# Mutating a minibinder against S-adenosylmethionine decarboxylase

The target is S-adenosylmethionine decarboxylase proenzyme from Pseudomonadota.

Target sequence: MMQGAYSPGTHVILDFWDAVGLADFSFIASAMRDAARACSATVLDIRLHQFGGEGGVTGVALLAESHISIHTWPEMGYAALDVFMCGACDAQKAIEPLTHAFKPARHNITILTRGDV

Starting binder sequence: GSGMSPKELIEKYKEKAAGNPRLASQFEQLLENEEYMSTQQIINYLDVLLDIPEGQEEAQEIIRELKRELEEKLQ

In silico complex, binder last:
């Protein structure tokens, strides 16, 4: 049935609690770029929107290999991120630089294989 | 230079970027958000744009020129 070796992608889902930098538009853009670099992914564009001055940021880094997304709630210290990359890239390599950048006191990491086999 | 606000500078360089729709769109996104950014945060974002692969040297120079004018405002 399934060969086990092939997958269209890996999805890393990160929940960060008591994190920093969650209302800093340019810091978030820099963290997403750095995470993509750690995965050897190519950033094609970064699109972010901030909801008011100290408000949260929502956005996406569009990659040749798929995407990174983020949504932040600075008032809660919470960030929801996901990193999806095709099977040739290693989305798990985004975990360390994102954790280092946002410095959460607590986090949850879920890793999913995408695509039926 | 000449006393333009950061918003006015971004608008000026968006006009210079008219021949590069992707860069002009990035400057428009920046205009939507700059009200809540310090001059230093705007400069930091331009550094991110400079690190994204860009096929045209002219687009890179437009970003560098905007960055230089913003840095002068911090003097």
């Amino acid at each position: 049935m399934m060969q086990g070796a092939y997958s269209p992608g890996t999805h890393v889902i990160l929940d960060f609690w008591d994190a920093v930098g969650l209302a800093d538009f340019s810091f978030i853009a820099s963290a997403m770029r750095d995470a993509a670099r750690a995965c050897s992914a190519t950033v094609l564009d970064i699109r972010l929107h901030q909801f008011g001055g100290e408000g949260g940021v929502t956005g996406v880094a569009l990659l040749a290999e798929s995407h990174i997304s983020i949504h932040t709630w600075p008032e809660m210290g919470y960030a929801a991120l996901d990193v999806f990359m095709c099977g040739a890239c290693d989305a798990q390599k985004a975990i360390e630089p994102l954790t280092h950048a946002f410095k959460p006191a607590r986090h949850n990491i879920t890793i999913l294989t995408r695509g039926d086999v | 230079g000449s006393g333009m606000s950061p918003k006015e500078l971004i608008e000026k360089y968006k006009e210079k970027a008219a021949g590069n729709p992707r860069l002009a769109s990035q400057f428009e996104q920046l205009l939507e958000n700059e009200e809540y950014m310090s001059t230093q945060q705007i400069i930091n974002y331009l550094d991110v744009l400079l690190d994204i692969p860009e096929g045209q040297e002219e687009a890179q120079e437009i970003i560098r020129e905007l960055k230089r004018e913003l840095e002068e405002k911090l003097q």

All structures and binding effects described here are computed predictions, not measurements.

## Q29M

What happens when Gln29, in the binder's second helix, becomes methionine? The mutant is predicted to bind better and becomes the running best.

Gln29 lies against the target's Arg47 and hydrogen-bonds to its Leu48 backbone. Methionine gives up that bond, keeps Arg47 and adds packing against the target's Phe25 and Leu48, although binder Tyr45 loses touch with target Ser26. A flexible, nonpolar side chain probably suits this hydrophobic patch.

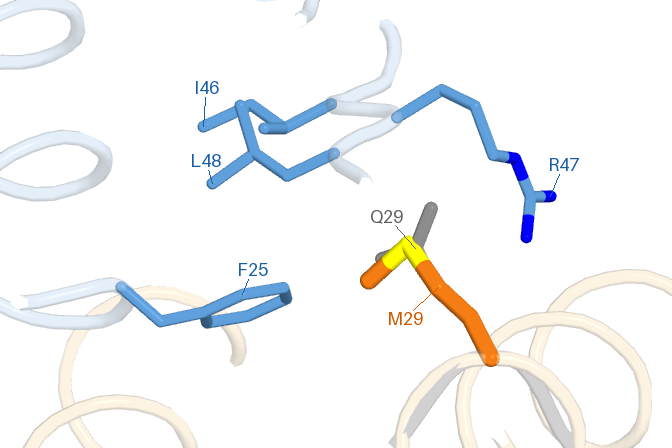
Q29M near target Phe25, Ile46, Arg47 and Leu48, with the old side chain gray, the new one orange and target residues blue. Only one of the repeated predictions is pictured each time, with dashes for its possible hydrogen bonds; the text follows the consensus of the predictions, so the two can differ.

## Y45M and D51W

How does the binder's third helix take methionine at 45 and tryptophan at 51? This mutant ranks far worse than the running best.

Tyr45 normally covers the target's Phe25 and Ala29, while Asp51 forms salt bridges with its Arg33 and Arg37. The model cannot place the mutant reliably. Losing the aromatic ring or the negative charge could be responsible.

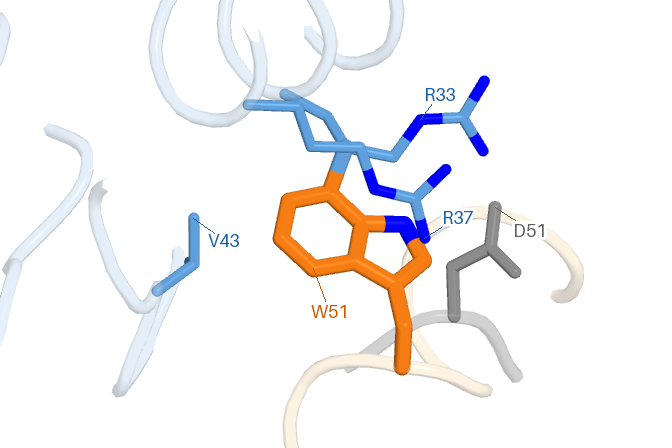
D51W beside target Arg33, Arg37 and Val43.

## N44S and Y45L

What if binder Tyr45 becomes leucine and its neighbor Asn44 becomes serine? Predicted binding is much worse.

Serine, like asparagine, only grazes target Ser26. Leucine keeps the target's Phe25 but misses Ala29, and binder Gln26 loses its hydrogen bond to the target's Ile46 backbone. Leucine's shorter reach is a plausible cause, though neither mutation is tested alone.

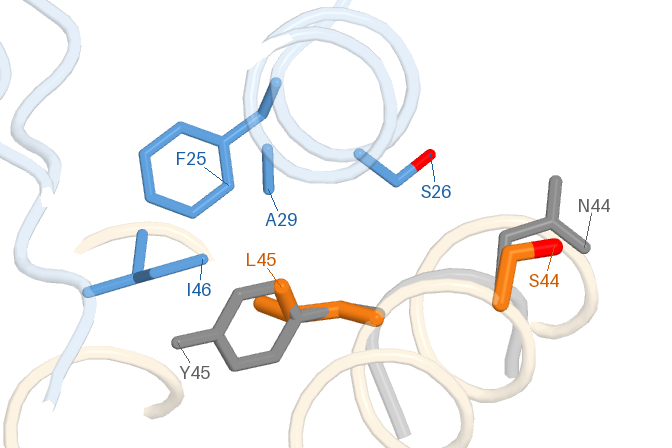
Y45L and N44S with target Phe25, Ser26, Ala29 and Ile46.

## Y36N

What does asparagine do in place of Tyr36, at the end of the binder's second helix? By the model, this mutant is far less likely to bind.

The tyrosine rests on Gly52 and Gly53 in a target loop, where the lack of side chains lets a ring approach the backbone. No dependable binding arrangement emerges for the mutant, so this design may rely on that contact.

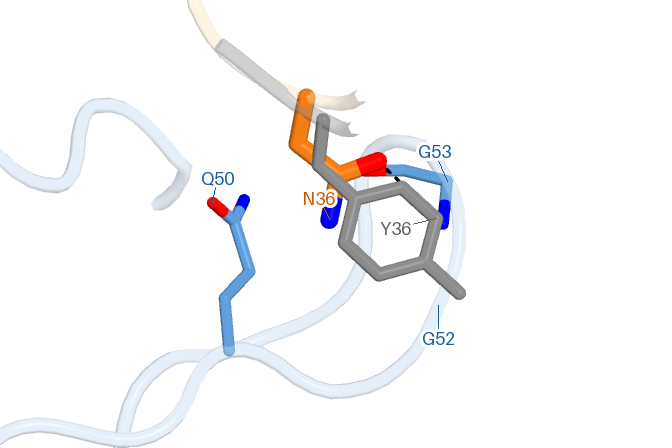
Y36N next to target Gln50, Gly52 and Gly53.

## M29L

How does leucine compare with methionine at binder position 29? It ranks worse, so Met29 stays.

Leucine still meets the target's Phe25 and Leu48 but no longer Arg47. Binder Arg22 and Asn33 also lose hydrogen bonds to the target backbone, and binder Tyr36 leaves target Gly52, although binder Tyr45 regains target Ser26. Methionine's longer, unbranched chain seems to span the patch better.

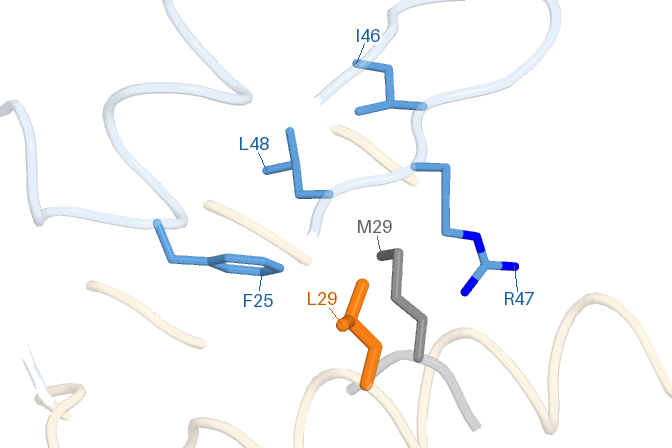
M29L among target Phe25, Ile46, Arg47 and Leu48.

## E28Q

Does it matter if Glu28, in the binder's second helix, becomes neutral glutamine? The ranking is essentially unchanged, and the running best keeps Glu28.

Neither side chain makes lasting contact with the target, which probably explains the indifference.

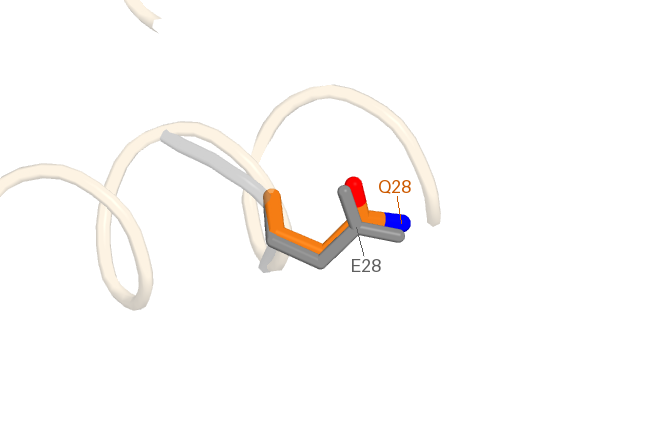
E28Q, with no target residue near enough to be drawn.

## Q26L and D51L

What comes of putting leucine at both binder positions 26 and 51? The mutant is predicted to bind far worse.

Gln26, in the second helix, hydrogen-bonds to the target's Asp45 and Ile46 backbone, while Asp51 pairs with the target's Arg33 and Arg37. A leucine side chain can do neither job. The mutant's placement is uncertain, and the cost cannot be assigned to either mutation.

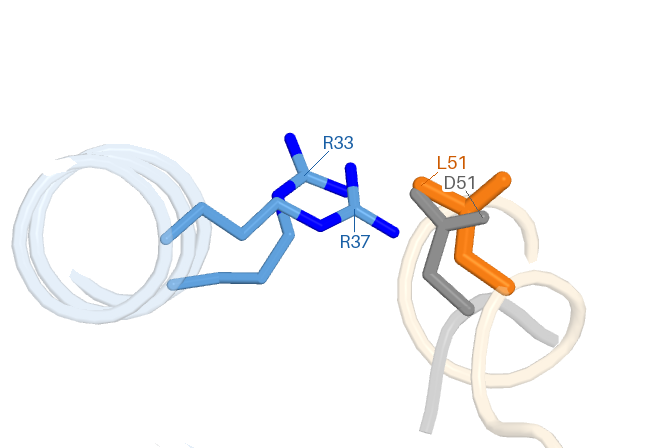
D51L near target Arg33 and Arg37, with the mutant laid onto the running best's pose.

## M37Y

How does tyrosine fare in place of Met37, in the loop between the binder's second and third helices? The model finds this mutant less likely to bind.

Tyrosine keeps methionine's contact with target Phe25 and adds packing and a hydrogen bond with target Gln50. Elsewhere, binder Arg22 gains a salt bridge to target Asp45. However, binder Met29 comes away from the target's Arg47 and Leu48, and binder Asn33 from target Phe25. The bulkier ring may gain its contacts at the expense of more useful ones.

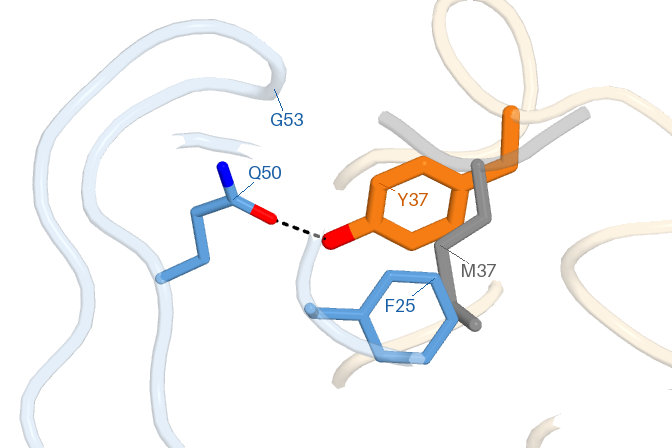
M37Y with target Phe25, Gln50 and Gly53.

## Q41N

What follows when Gln41, in the binder's third helix, is shortened to asparagine? The mutant ranks better, and Q41N joins Q29M in the running best.

Gln41 hydrogen-bonds to target Asp24 and, through its own backbone, to target Ser26. Asn41 keeps the Asp24 bond and engages both the side chain and the backbone of Ser26. The shorter amide appears well placed for the polar groups where this target helix begins.

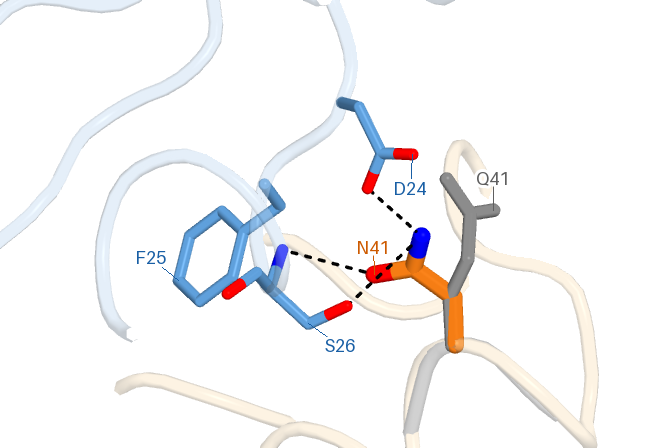
Q41N beside target Asp24, Phe25 and Ser26.

## L30I and M37E

What if isoleucine replaces Leu30 in the binder's second helix while glutamate replaces Met37? Binding is predicted to be much worse.

Ile30 settles against target Phe25, which leucine only brushes. Glu37 also touches Phe25 but brings a negative charge close to target Asp24. Despite some new contacts elsewhere, binder Ser25 and Met29 lose interactions with target Arg47, and binder Gln26 with target Asp45. Charge repulsion may contribute, but this pair does not isolate it.

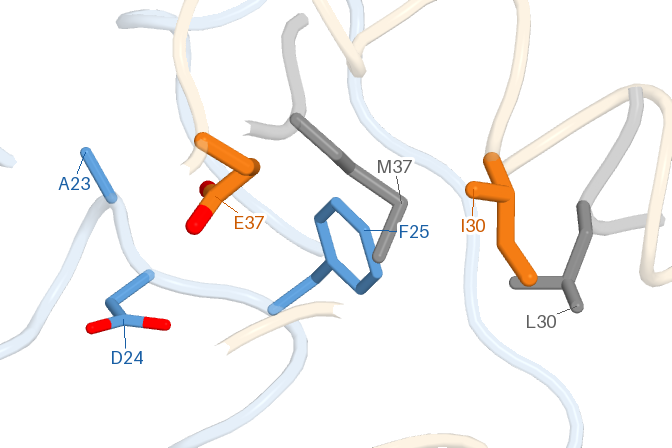
M37E and L30I near target Ala23, Asp24 and Phe25.

## Q26E and Y36N

How does the binder respond when Y36N is paired with glutamate at position 26? This mutant is predicted to bind better, and both mutations enter the running best.

Tyr36 lies on the target's Gly52 and Gly53, whereas Asn36 fits against its Gln50, Phe51 and Gly52 and hydrogen-bonds to the Gln50 backbone. Binder Asn33 and Asn41 gain bonds to the target backbone at Leu48 and Phe25, respectively. In exchange, Glu26 loses glutamine's hydrogen bonds and sits near the like-charged target Asp45, binder Val48 leaves target Ala29, and binder Asp51 loses its salt bridges.

The new backbone bonds may outweigh those losses. Yet Y36N alone ranks far worse in the earlier design, so its effect apparently depends on Glu26, Asn41 or both. The contacts do not explain how Glu26 would help.

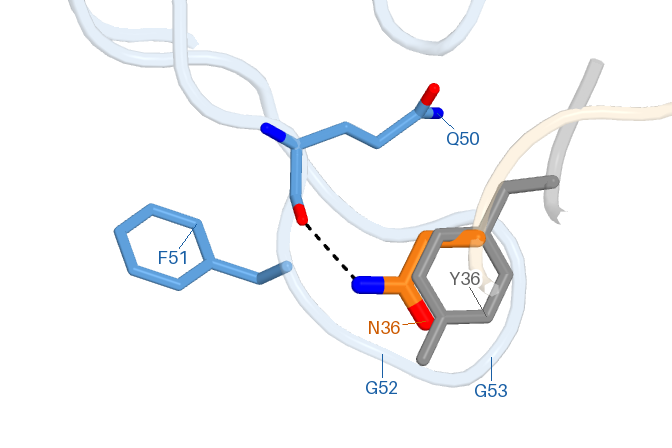
Y36N alongside target Gln50, Phe51, Gly52 and Gly53.

## N41Q

What does returning binder position 41 to glutamine do now? The mutant ranks far worse.

Asn41 bonds to the target's Asp24 and Ser26 side chains and its Phe25 and Ser26 backbone. With glutamine, the model settles on no clear complex. Both residues carry an amide, so the preference probably comes down to length.

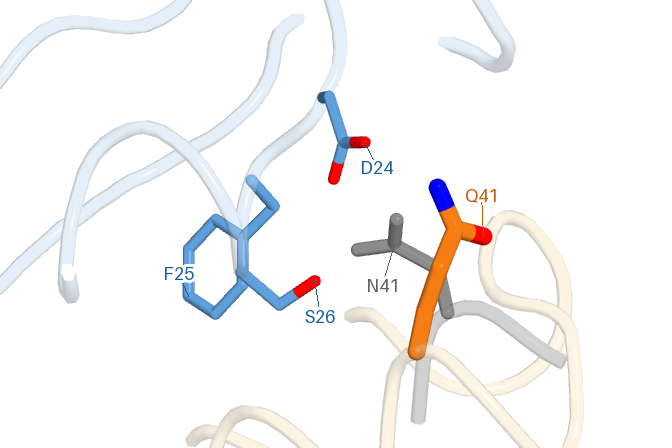
N41Q with target Asp24, Phe25 and Ser26.

## N33L

What happens if Asn33, in the binder's second helix, becomes the similarly sized leucine? By the model, binding becomes far less likely.

Asn33 touches target Phe25 and hydrogen-bonds to the backbone of Leu48 and Gln50 in a target strand. The mutant cannot be positioned with confidence. Leucine's side chain makes no hydrogen bonds and might leave those backbone groups covered but unpartnered.

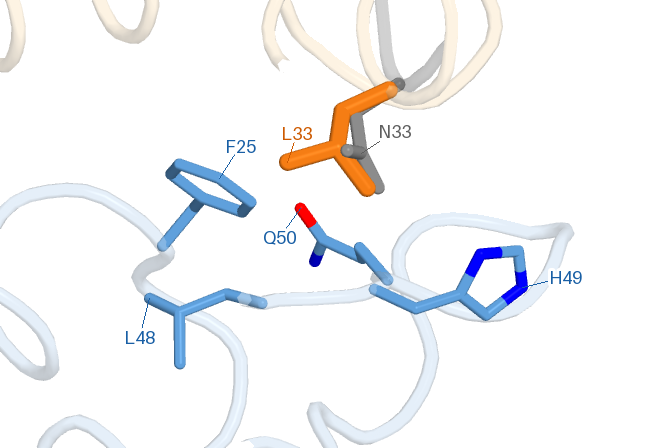
N33L laid onto the running best's pose, near target Phe25, Leu48, His49 and Gln50.

## N44Y

How does a large aromatic side chain do at binder position 44? The tyrosine mutant is predicted to bind far worse.

Asn44 makes only glancing contact with target Ser26, and the mutant yields no trustworthy complex. Crowding is possible, but the contacts leave the result unexplained.

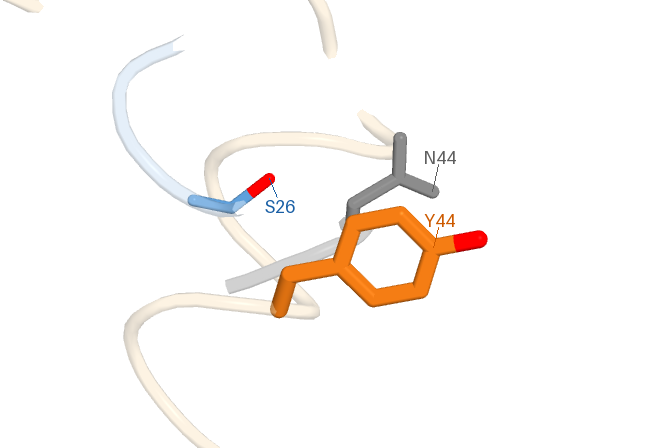
N44Y next to target Ser26.

## S25R and N33G

What about arginine at 25 with glycine at 33, both in the binder's second helix? The pair ranks much worse.

Ser25 hydrogen-bonds to target Arg47 through both backbone and side chain, and an arginine there could repel that partner. Glycine removes the amide with which Asn33 holds the target strand and may loosen the binder's helix. With no reliable placement for the mutant, either explanation remains possible.

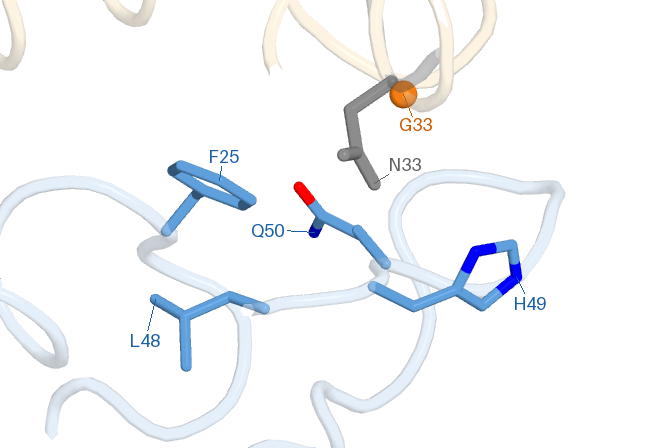
N33G superimposed on the running best's pose, with target Phe25, Leu48, His49 and Gln50.

## M37E

What does glutamate at binder position 37 do by itself? The model rates this mutant far less likely to bind.

Met37 leans on target Phe25, and no convincing complex is predicted for the glutamate mutant. A negative charge probably sits poorly beside that ring and target Asp24. This suggests that M37E also contributes to the poor ranking when paired with L30I.

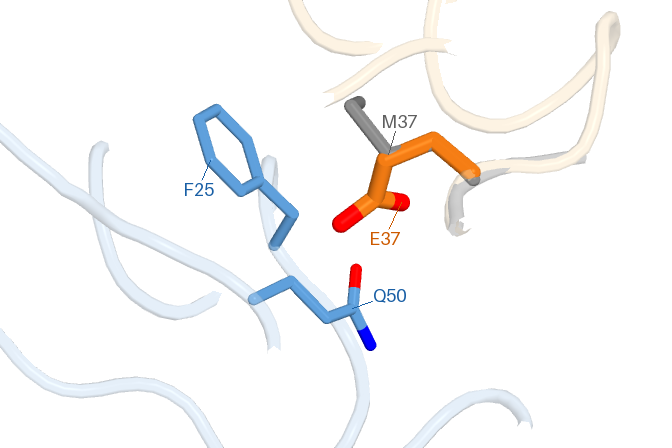
M37E overlaid on the running best's pose, beside target Phe25 and Gln50.

## The final design

The best design carries Q26E, Q29M, Y36N and Q41N. It ranks far better than the start, and its interface is predicted with confidence.

Final binder sequence: GSGMSPKELIEKYKEKAAGNPRLASEFEMLLENEENMSTQNIINYLDVLLDIPEGQEEAQEIIRELKRELEEKLQ

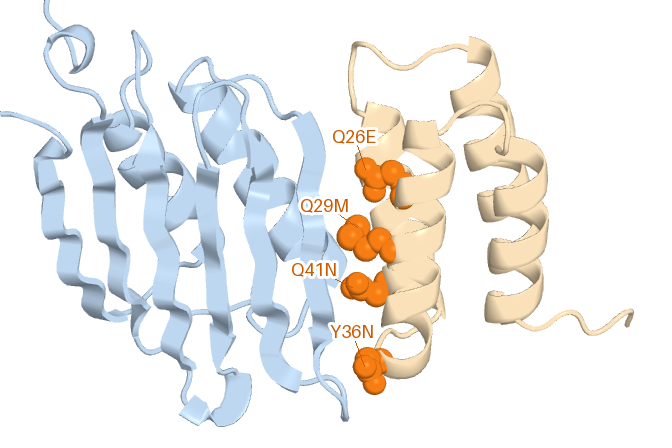
The whole final complex, with the target pale blue, the binder pale orange and side chains that differ from the start as orange spheres.

## What this target wants from a binder

The predictions favor hydrophobic cover around the target's Phe25: flexible methionines at binder positions 29 and 37, and probably tyrosine at 45, which is only changed in paired mutants.

They also favor short amides that hydrogen-bond to the target backbone. Binder Asn33 holds the strand at target Leu48 and Gln50, and binder Asn41 holds the start of the helix at target Phe25 and Ser26. Binder Asn36 joins in at target Gln50, but is favored only in the design that also has Glu26 and Asn41. The small, polar binder Ser25 adds bonds to target Arg47.

In the binder, the predictions argue against glutamate or tyrosine at 37, leucine at 29 or 33, glutamine at 41 and tyrosine at 44. They also favor judging each mutation in context, since the same change can rank poorly in one design and belong to an improvement in another.